A binder for this site on the chaperone NapD of Alphaproteobacteria faces a mixed chemical problem. Exposed strands set greasy valine and isoleucine side chains among histidines and an arginine, while a neighboring loop carries negative charge. The binder, here a nanobody, has to cover the greasy surface and accommodate both kinds of charge.

Target: MSISSLVMHVRPEAIDAVTVALGEFEGVELHAVTEDSRLVVTVDQPDNRKASDTLTRLQGLSGVLNASLIYNYFEPDTDAKEEGDDSL

Starting nanobody: QVQLVESGGGLVQSGDSLRLSCTASGRLSDYLEMGWYRQAPGKRRELVADIDINGGTLYADSVKGRFTISRDNTKDTVYLQMNSLKPEDTAVYYCNALAMADYRDYWGKGTQVTVSS

Structure prediction before any mutation:
Amino acid sequence: MSISSLVMHVRPEAIDAVTVALGEFEGVELHAVTEDSRLVVTVDQPDNRKASDTLTRLQGLSGVLNASLIYNYFEPDTDAKEEGDDSL
Amino acid sequence: QVQLVESGGGLVQSGDSLRLSCTASGRLSDYLEMGWYRQAPGKRRELVADIDINGGTLYADSVKGRFTISRDNTKDTVYLQMNSLKPEDTAVYYCNALAMADYRDYWGKGTQVTVSS
């Protein structure tokens, strides 16, 4: 399981088109659109390779100036048994 | 409440340098990004330089090589070093912070930079 948080910088005139395009991506969720054409987005994918592919595709959308990976959480999908745990 | 205080603006001549400072309330680690935007009369506000929580930077093409954004986490301050200033850089410069807790933008009041030829 791979969850990535990123900030996308988008041309102002492309915000609507990019927002619509984000809806076509599996595992991609828009959390905020800021006043100056930035999108806060999460990418939830099965593994880091799929997450990286998704990021590359997001960076390639028309009107996207930059997509910066801010935080990545990766949990391997298995070692035998894995239980929920109270972590810090 | 996020508060941003800018300083360092002024009137300078073409070719001069200025350094802008923006001090944030709270810690810089509370923000996904901080940066500088500018707005000249009759134009929309545009990104100048941005620095994210991991230290990654982004610059507008018009300022690359001349401006440098940096931060000092011990002073909760972000700096914009502006070298080789041109009349085209004349604008109000705004500090921006994108808060991690609520994903909202916060803006300073702006500081005027005027570059005479």
């Amino acid at each position: 399981m791979s969850i990535s948080s990123l900030v996308m910088h988008v041309r102002p005139e492309a915000i609507d088109a990019v927002t619509v395009a984000l809806g076509e991506f599996e595992g991609v969720e828009l959390h905020a659109v800021t006043e100056d054409s930035r999108l806060v987005v999460t990418v939830d994918q099965p593994d880091n390779r799929k997450a990286s592919d998704t990021l590359t595709r997001l960076q390639g959308l028309s009107g996207v100036l930059n997509a910066s990976l801010i935080y990545n959480y990766f949990e391997p999908d298995t070692d035998a048994k894995e239980e929920g745990d109270d972590s810090l | 409440q996020v508060q941003l205080v800018e300083s360092g603006g002024g009137l300078v001549q073409s070719g001069d340098s200025l350094r802008l400072s923006c001090t944030a309330s709270g810690r810089l680690s509370d923000y996904l990004e901080m940066g500088w935007y500018r707005q000249a009369p009759g134009k929309r506000r545009e990104l100048v330089a941005d620095i994210d929580i991991n230290g990654g930077t982004l610059y507008a093409d018009s300022v690359k090589g001349r401006f440098t954004i940096s931060r000092d986490n011990t002073k909760d301050t972000v700096y914009l070093q502006m070298n080789s200033l041109k009349p085209e850089d004349t604008a109000v410069y705004y500090c921006n912070a994108l808060a991690m807790a609520d994903y909202r933008d916060y803006w300073g009041k702006g500081t005027q930079v005027t570059v005479s030829s």

Every structure and effect described here is computed by prediction rather than measured. Numbering is sequential along each chain, not an antibody scheme. Mutations are always in the nanobody, and each trial builds on the running best, initially the starting design.

## Trial 1

If we put phenylalanine in place of Leu32 and valine in place of Asn54, do we lose affinity?

Result: Yes, predicted affinity falls. In CDR1, Leu32 rests on target Ile70, whose backbone hydrogen-bonds to Asn54 in CDR2. Valine's side chain cannot make that bond, a possible cause, but the variant has no reliable pose to inspect.

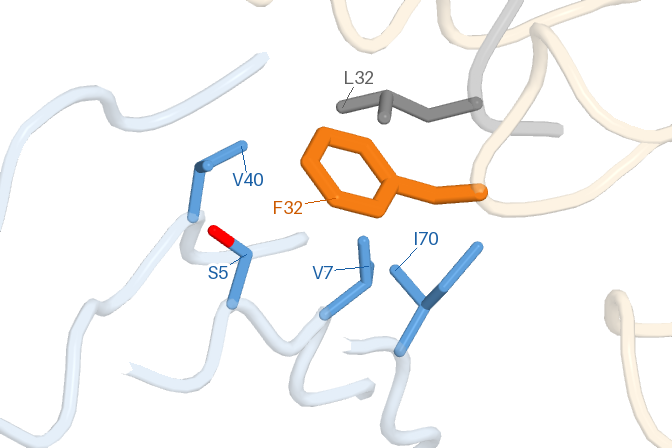
Phenylalanine in place of Leu32 near target Val7, Val40 and Ile70, with the old side chain gray, the new one orange and target residues blue. Only one of the repeated predictions is pictured each time, with dashes for its possible hydrogen bonds; some don't hold up in repeat predictions, and the text doesn't count them.

## Trial 2

Is it correct that arginine in place of Glu33 outperforms the running best?

Result: Incorrect; it is predicted to underperform. Glu33, in CDR1, touches target Val7, hydrogen-bonds to His9 and forms a salt bridge with Arg38. The variant's placement is uncertain, but reversing the charge would presumably turn that attraction into repulsion.

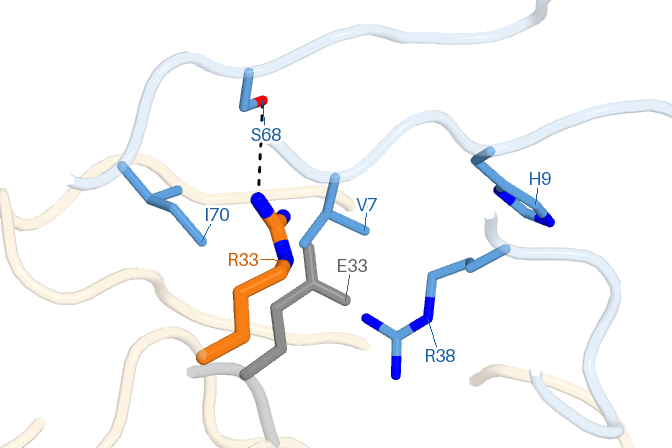
Arginine in place of Glu33, with target Val7, His9 and Arg38.

## Trial 3

With tyrosine in place of Asp52 and arginine in place of Asp105, would the nanobody lose grip?

Result: Yes, its modelled grip loosens. Asp52 in CDR2 lies against target Ile70, while Asp105 in CDR3 bonds to target Thr34, the Glu35 backbone and Arg38. No dependable pose emerges; tyrosine's bulk or a positive charge beside Arg38 could be responsible.

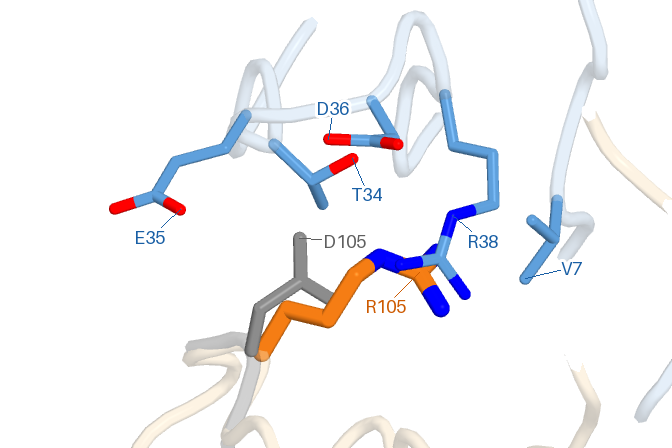
Arginine in place of Asp105, overlaid on the earlier pose, with target Thr34, Glu35, Asp36 and Arg38.

## Trial 4

Does affinity rise or fall with phenylalanine in place of Leu32 and threonine in place of Ile53?

Result: Predicted affinity rises, and this becomes the running best. Where leucine meets only target Ile70, the ring also reaches Ser5, Val7 and Val40. Position 53 in CDR2 grazes Ile70 before and after, and Asp105 loses its hydrogen bond to target Thr34. Broader packing may help, although the mutations are not tested separately.

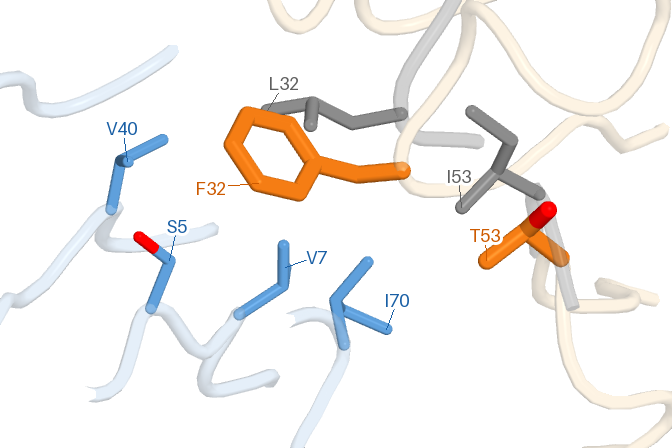
Phenylalanine in place of Leu32 and threonine in place of Ile53, with target Ser5, Val7, Val40 and Ile70.

## Trial 5

If we put threonine in place of Glu33, do we lose affinity?

Result: Yes, predicted affinity falls sharply, and the model cannot settle on a pose. Threonine is short and neutral, so the loss suggests that avoiding repulsion is not enough: target His9 and Arg38 seem to need glutamate's reach and charge.

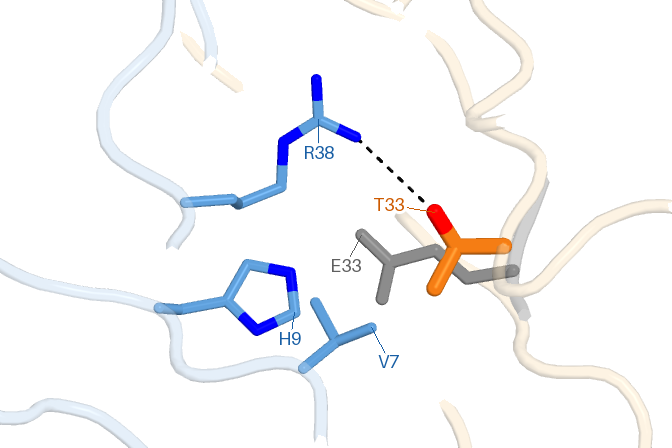
Threonine in place of Glu33, with target Val7, His9 and Arg38.

## Trial 6

Is it correct that glutamate in place of Leu58, with methionine in place of Leu98, outperforms the running best?

Result: Incorrect; it is predicted to underperform badly. Leu58 in CDR2 covers target His9 and Asn66, and Leu98 in CDR3 covers target Val7 and Val40. Burying a charge or introducing a more flexible chain could each be costly, but there is no trustworthy pose to judge from.

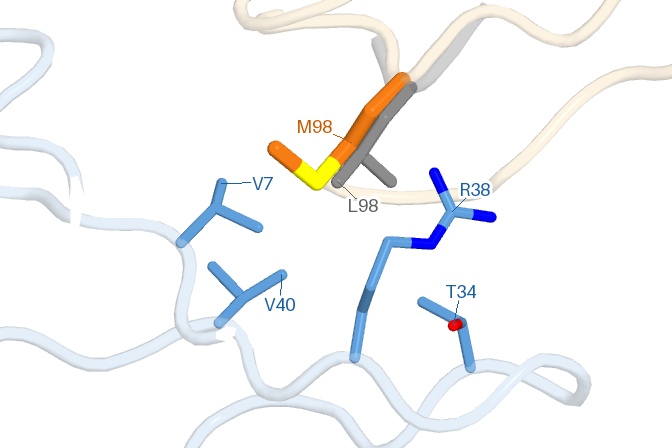
Methionine in place of Leu98, overlaid on the earlier pose, with target Val7, Arg38 and Val40.

## Trial 7

With leucine in place of Phe32 and glutamate in place of Asp105, would the nanobody lose grip?

Result: No, its modelled grip stays about the same, and neither mutation is kept. Leucine now reaches target Val7, Val40 and Ile70, so that coverage does not require a ring. Glutamate, like aspartate, pairs with target Arg38 but sits near the like charges of Glu35 and Asp36.

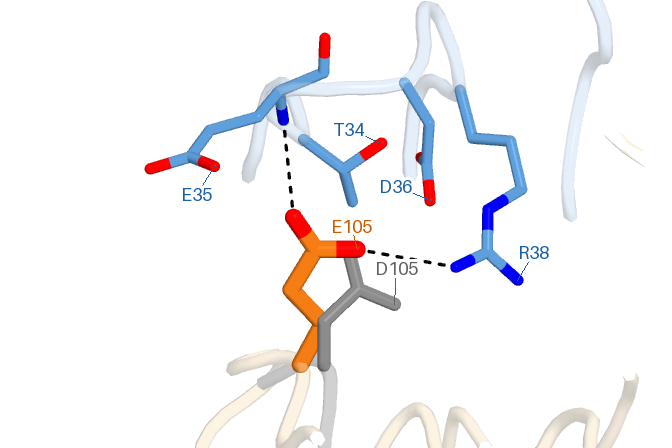
Glutamate in place of Asp105, with target Thr34, Glu35, Asp36 and Arg38.

## Trial 8

Does leucine in place of Tyr103 gain or lose affinity?

Result: Neither; predicted affinity is roughly conserved, and tyrosine stays. This CDR3 position keeps contact with target His31 and trades Val40 for Ala32, while Asp105 regains hydrogen bonds to target Thr34 and Glu35. The aromatic ring appears dispensable.

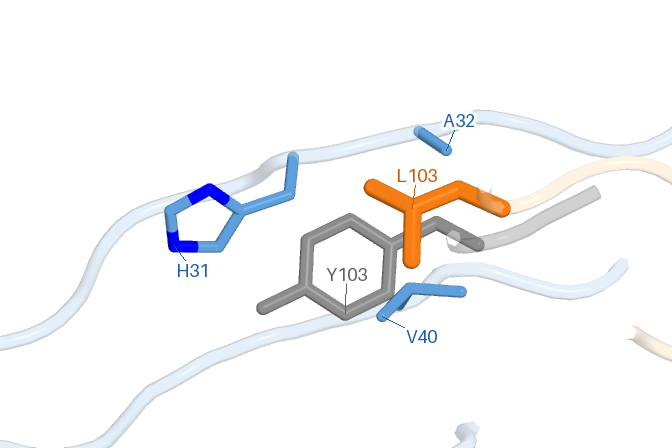
Leucine in place of Tyr103, with target His31, Ala32 and Val40.

## Trial 9

If we put proline in place of Met100 and leucine in place of Tyr103, do we lose affinity?

Result: Yes, predicted affinity drops steeply, with no credible pose. Leucine alone is tolerated, which points to proline. Met100 only brushes target Ile70, so a distorted CDR3 backbone is a likelier cause than lost contact.

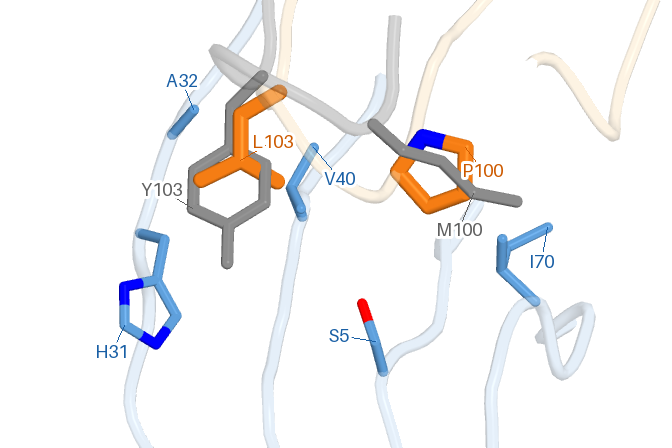
Proline in place of Met100 and leucine in place of Tyr103, with target His31, Val40 and Ile70.

## Trial 10

Is it correct that leucine in place of both Phe32 and Glu33 outperforms the running best?

Result: Incorrect; it is predicted to do far worse, and its placement is unresolved. Leu32 is tolerated in trial 7, so suspicion falls on Leu33, which could touch target Val7 but cannot bond to His9 or Arg38.

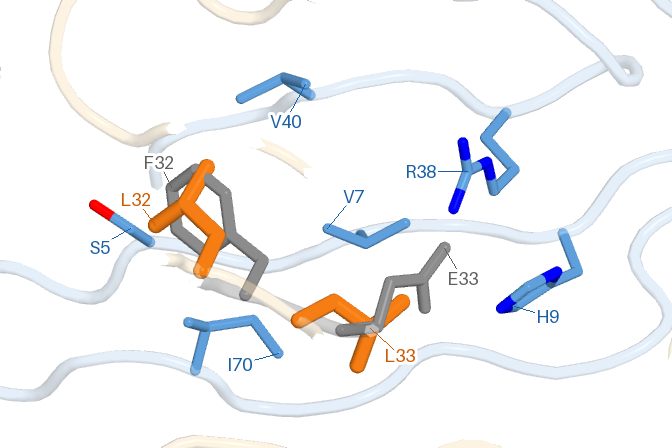
Leucine in place of Phe32 and Glu33, with target Val7, His9, Arg38 and Ile70.

## Trial 11

With serine in place of Asp105, would the nanobody lose grip?

Result: No, its modelled grip tightens greatly, making this the running best. Aspartate pairs with target Arg38 but crowds the acidic Glu35 and Asp36; serine instead hydrogen-bonds to Asp36. The nanobody's Asn96 also bonds to Asp36, while its Asp50 and Leu98 engage Arg38. Relieving repulsion probably permits this rearrangement, which outweighs losing framework Arg45's salt bridges to the acidic loop and Tyr37's bond to Arg38.

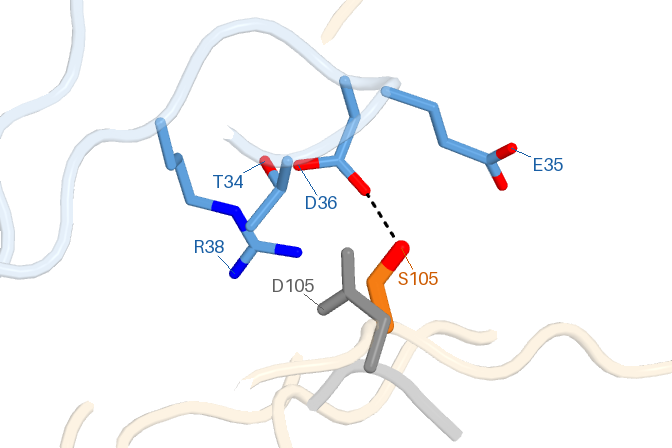
Serine in place of Asp105, with target Thr34, Glu35, Asp36 and Arg38.

## Trial 12

Does affinity rise or fall with glycine in place of both Leu58 and Ser105?

Result: Predicted affinity falls a long way. Gly58 gives up the packing against target His9 and Asn66, and Gly105 lacks a hydroxyl for target Asp36. The nanobody's Asp50 and Asn96 also lose their links to Arg38 and Asp36, respectively. Either missing side chain could contribute.

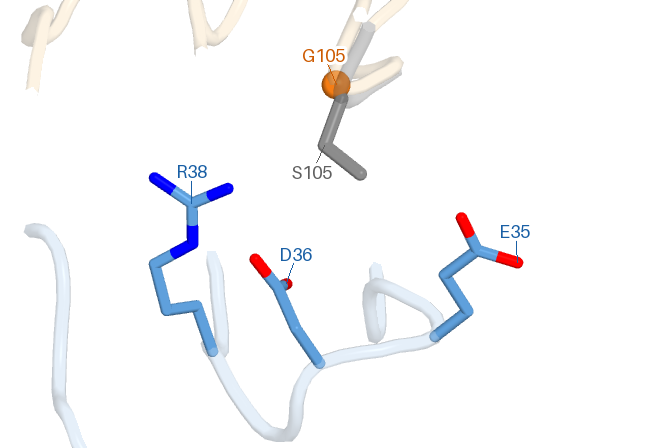
Glycine in place of Ser105, with target Glu35, Asp36 and Arg38.

## Trial 13

If we put tryptophan in place of Phe32 and isoleucine in place of Leu98, do we lose affinity?

Result: Yes, predicted affinity falls heavily, leaving no reliable pose. Phe32 and Leu98 both lie against target Val7. A larger ring or a branch nearer the backbone may fit this shared surface poorly, despite being hydrophobic.

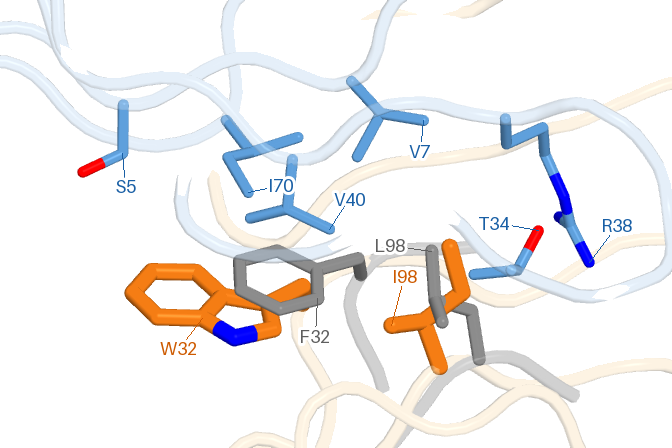
Tryptophan in place of Phe32 and isoleucine in place of Leu98, with target Val7, Arg38, Val40 and Ile70.

## Trial 14

Is it correct that arginine in place of Asp50, with threonine in place of Asp52, outperforms the running best?

Result: Incorrect; it is predicted to underperform by far. Arg50, in CDR2, hydrogen-bonds to target His9, Asn66 and Ser68 but forfeits the Arg38 salt bridge. Thr52 still touches target Ile70. The nanobody's Asn96 and Trp107 lose bonds to the acidic loop, so the new bonds apparently cannot repay the disruption.

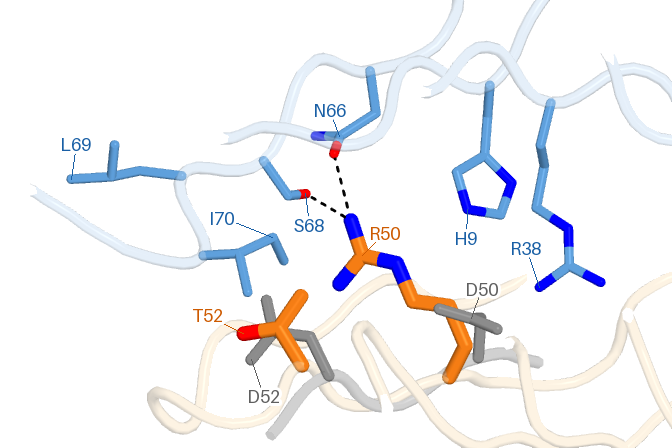
Arginine in place of Asp50 and threonine in place of Asp52, with target His9, Arg38, Asn66, Ser68 and Ile70.

## Trial 15

With phenylalanine in place of Asn96 and alanine in place of Ser105, would the nanobody lose grip?

Result: Yes, its modelled grip loosens greatly, and its position is uncertain. Both original CDR3 residues hydrogen-bond to target Asp36, and Asn96 also to Arg38. Nonpolar replacements would likely leave those charges poorly satisfied.

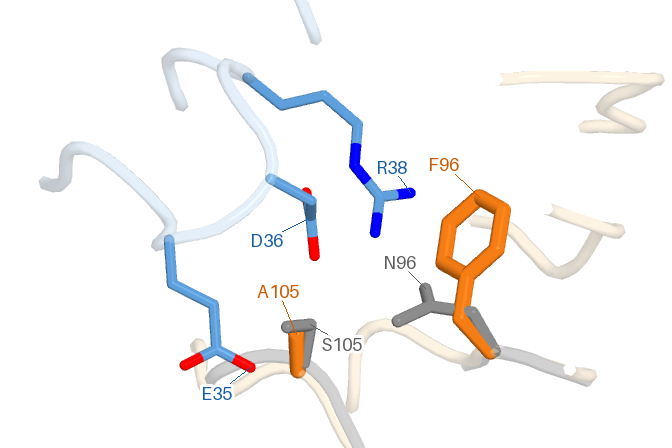
Phenylalanine in place of Asn96 and alanine in place of Ser105, overlaid on the earlier pose, with target Glu35, Asp36 and Arg38.

## Trial 16

Does affinity rise or fall with serine in place of Ala101 and leucine in place of Tyr103?

Result: Predicted affinity rises, and both mutations join the running best. Position 101 in CDR3 makes no lasting target contact either way. Leu103 retains target His31 and Ala32 but releases Val40. These contacts do not explain the gain, and leucine alone is neutral in an earlier background.

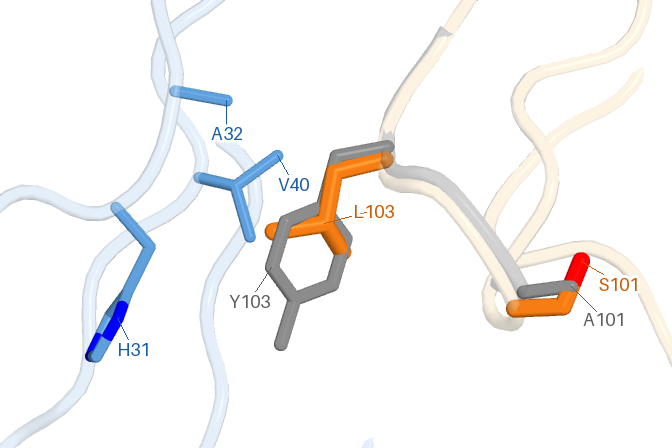
Serine in place of Ala101 and leucine in place of Tyr103, with target His31, Ala32 and Val40.

## Trial 17

If we put methionine in place of Phe32 and aspartate in place of Ser105, do we lose affinity?

Result: Yes, predicted affinity falls sharply. Methionine still covers target Val7, Val40 and Ile70. Aspartate reclaims target Arg38 but sits near Glu35, while the nanobody's Asp50 loses Arg38 and its Asn96 loses Asp36. This largely reverses trial 11, making aspartate the likelier cause.

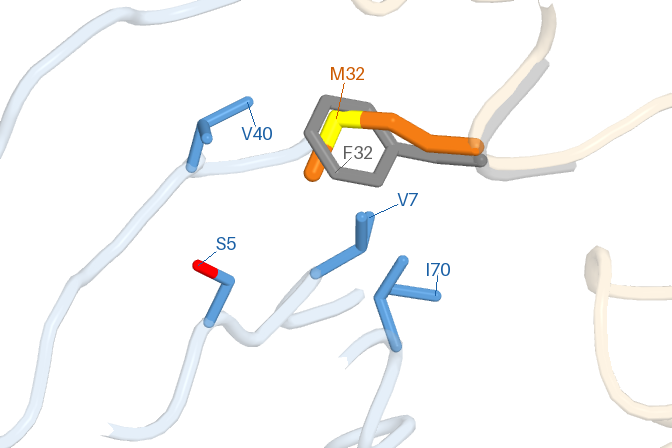
Methionine in place of Phe32, with target Val7, Val40 and Ile70.

## What the target wants

The best design comes from trial 16 and carries Phe32, Thr53, Ser101, Leu103 and Ser105. It is predicted to bind far better than the start, with moderate confidence in the interface.

Final nanobody: QVQLVESGGGLVQSGDSLRLSCTASGRLSDYFEMGWYRQAPGKRRELVADIDTNGGTLYADSVKGRFTISRDNTKDTVYLQMNSLKPEDTAVYYCNALAMSDLRSYWGKGTQVTVSS

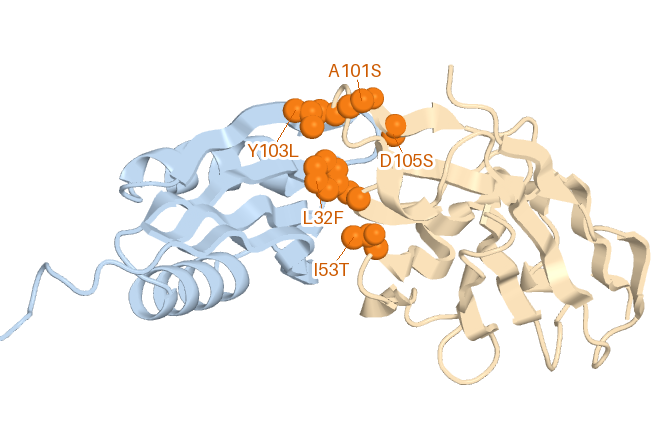
The final complex, target pale blue and nanobody pale orange, with side chains that differ from the start as orange spheres.

The predictions favor hydrophobic cover for target Val7, Val40 and Ile70, supplied by phenylalanine or perhaps leucine at nanobody position 32, with Leu98 alongside. They also retain Leu58 against target His9 and Asn66, Leu103 against His31 and Ala32, and Asn54 bonded to the backbone at Ile70.

Target Arg38 appears to want acidic partners at nanobody positions 33 and 50. The acidic loop favors neutral hydrogen-bond donors: the nanobody's Asn96, Trp107 and especially Ser105.

The clearest things to avoid are replacing Glu33, putting an acid at 105 and, probably, proline at 100. Tryptophan at 32, arginine at 50 and replacements of Leu58, Asn96 or Leu98 are also suspect, though each is tested only alongside another mutation.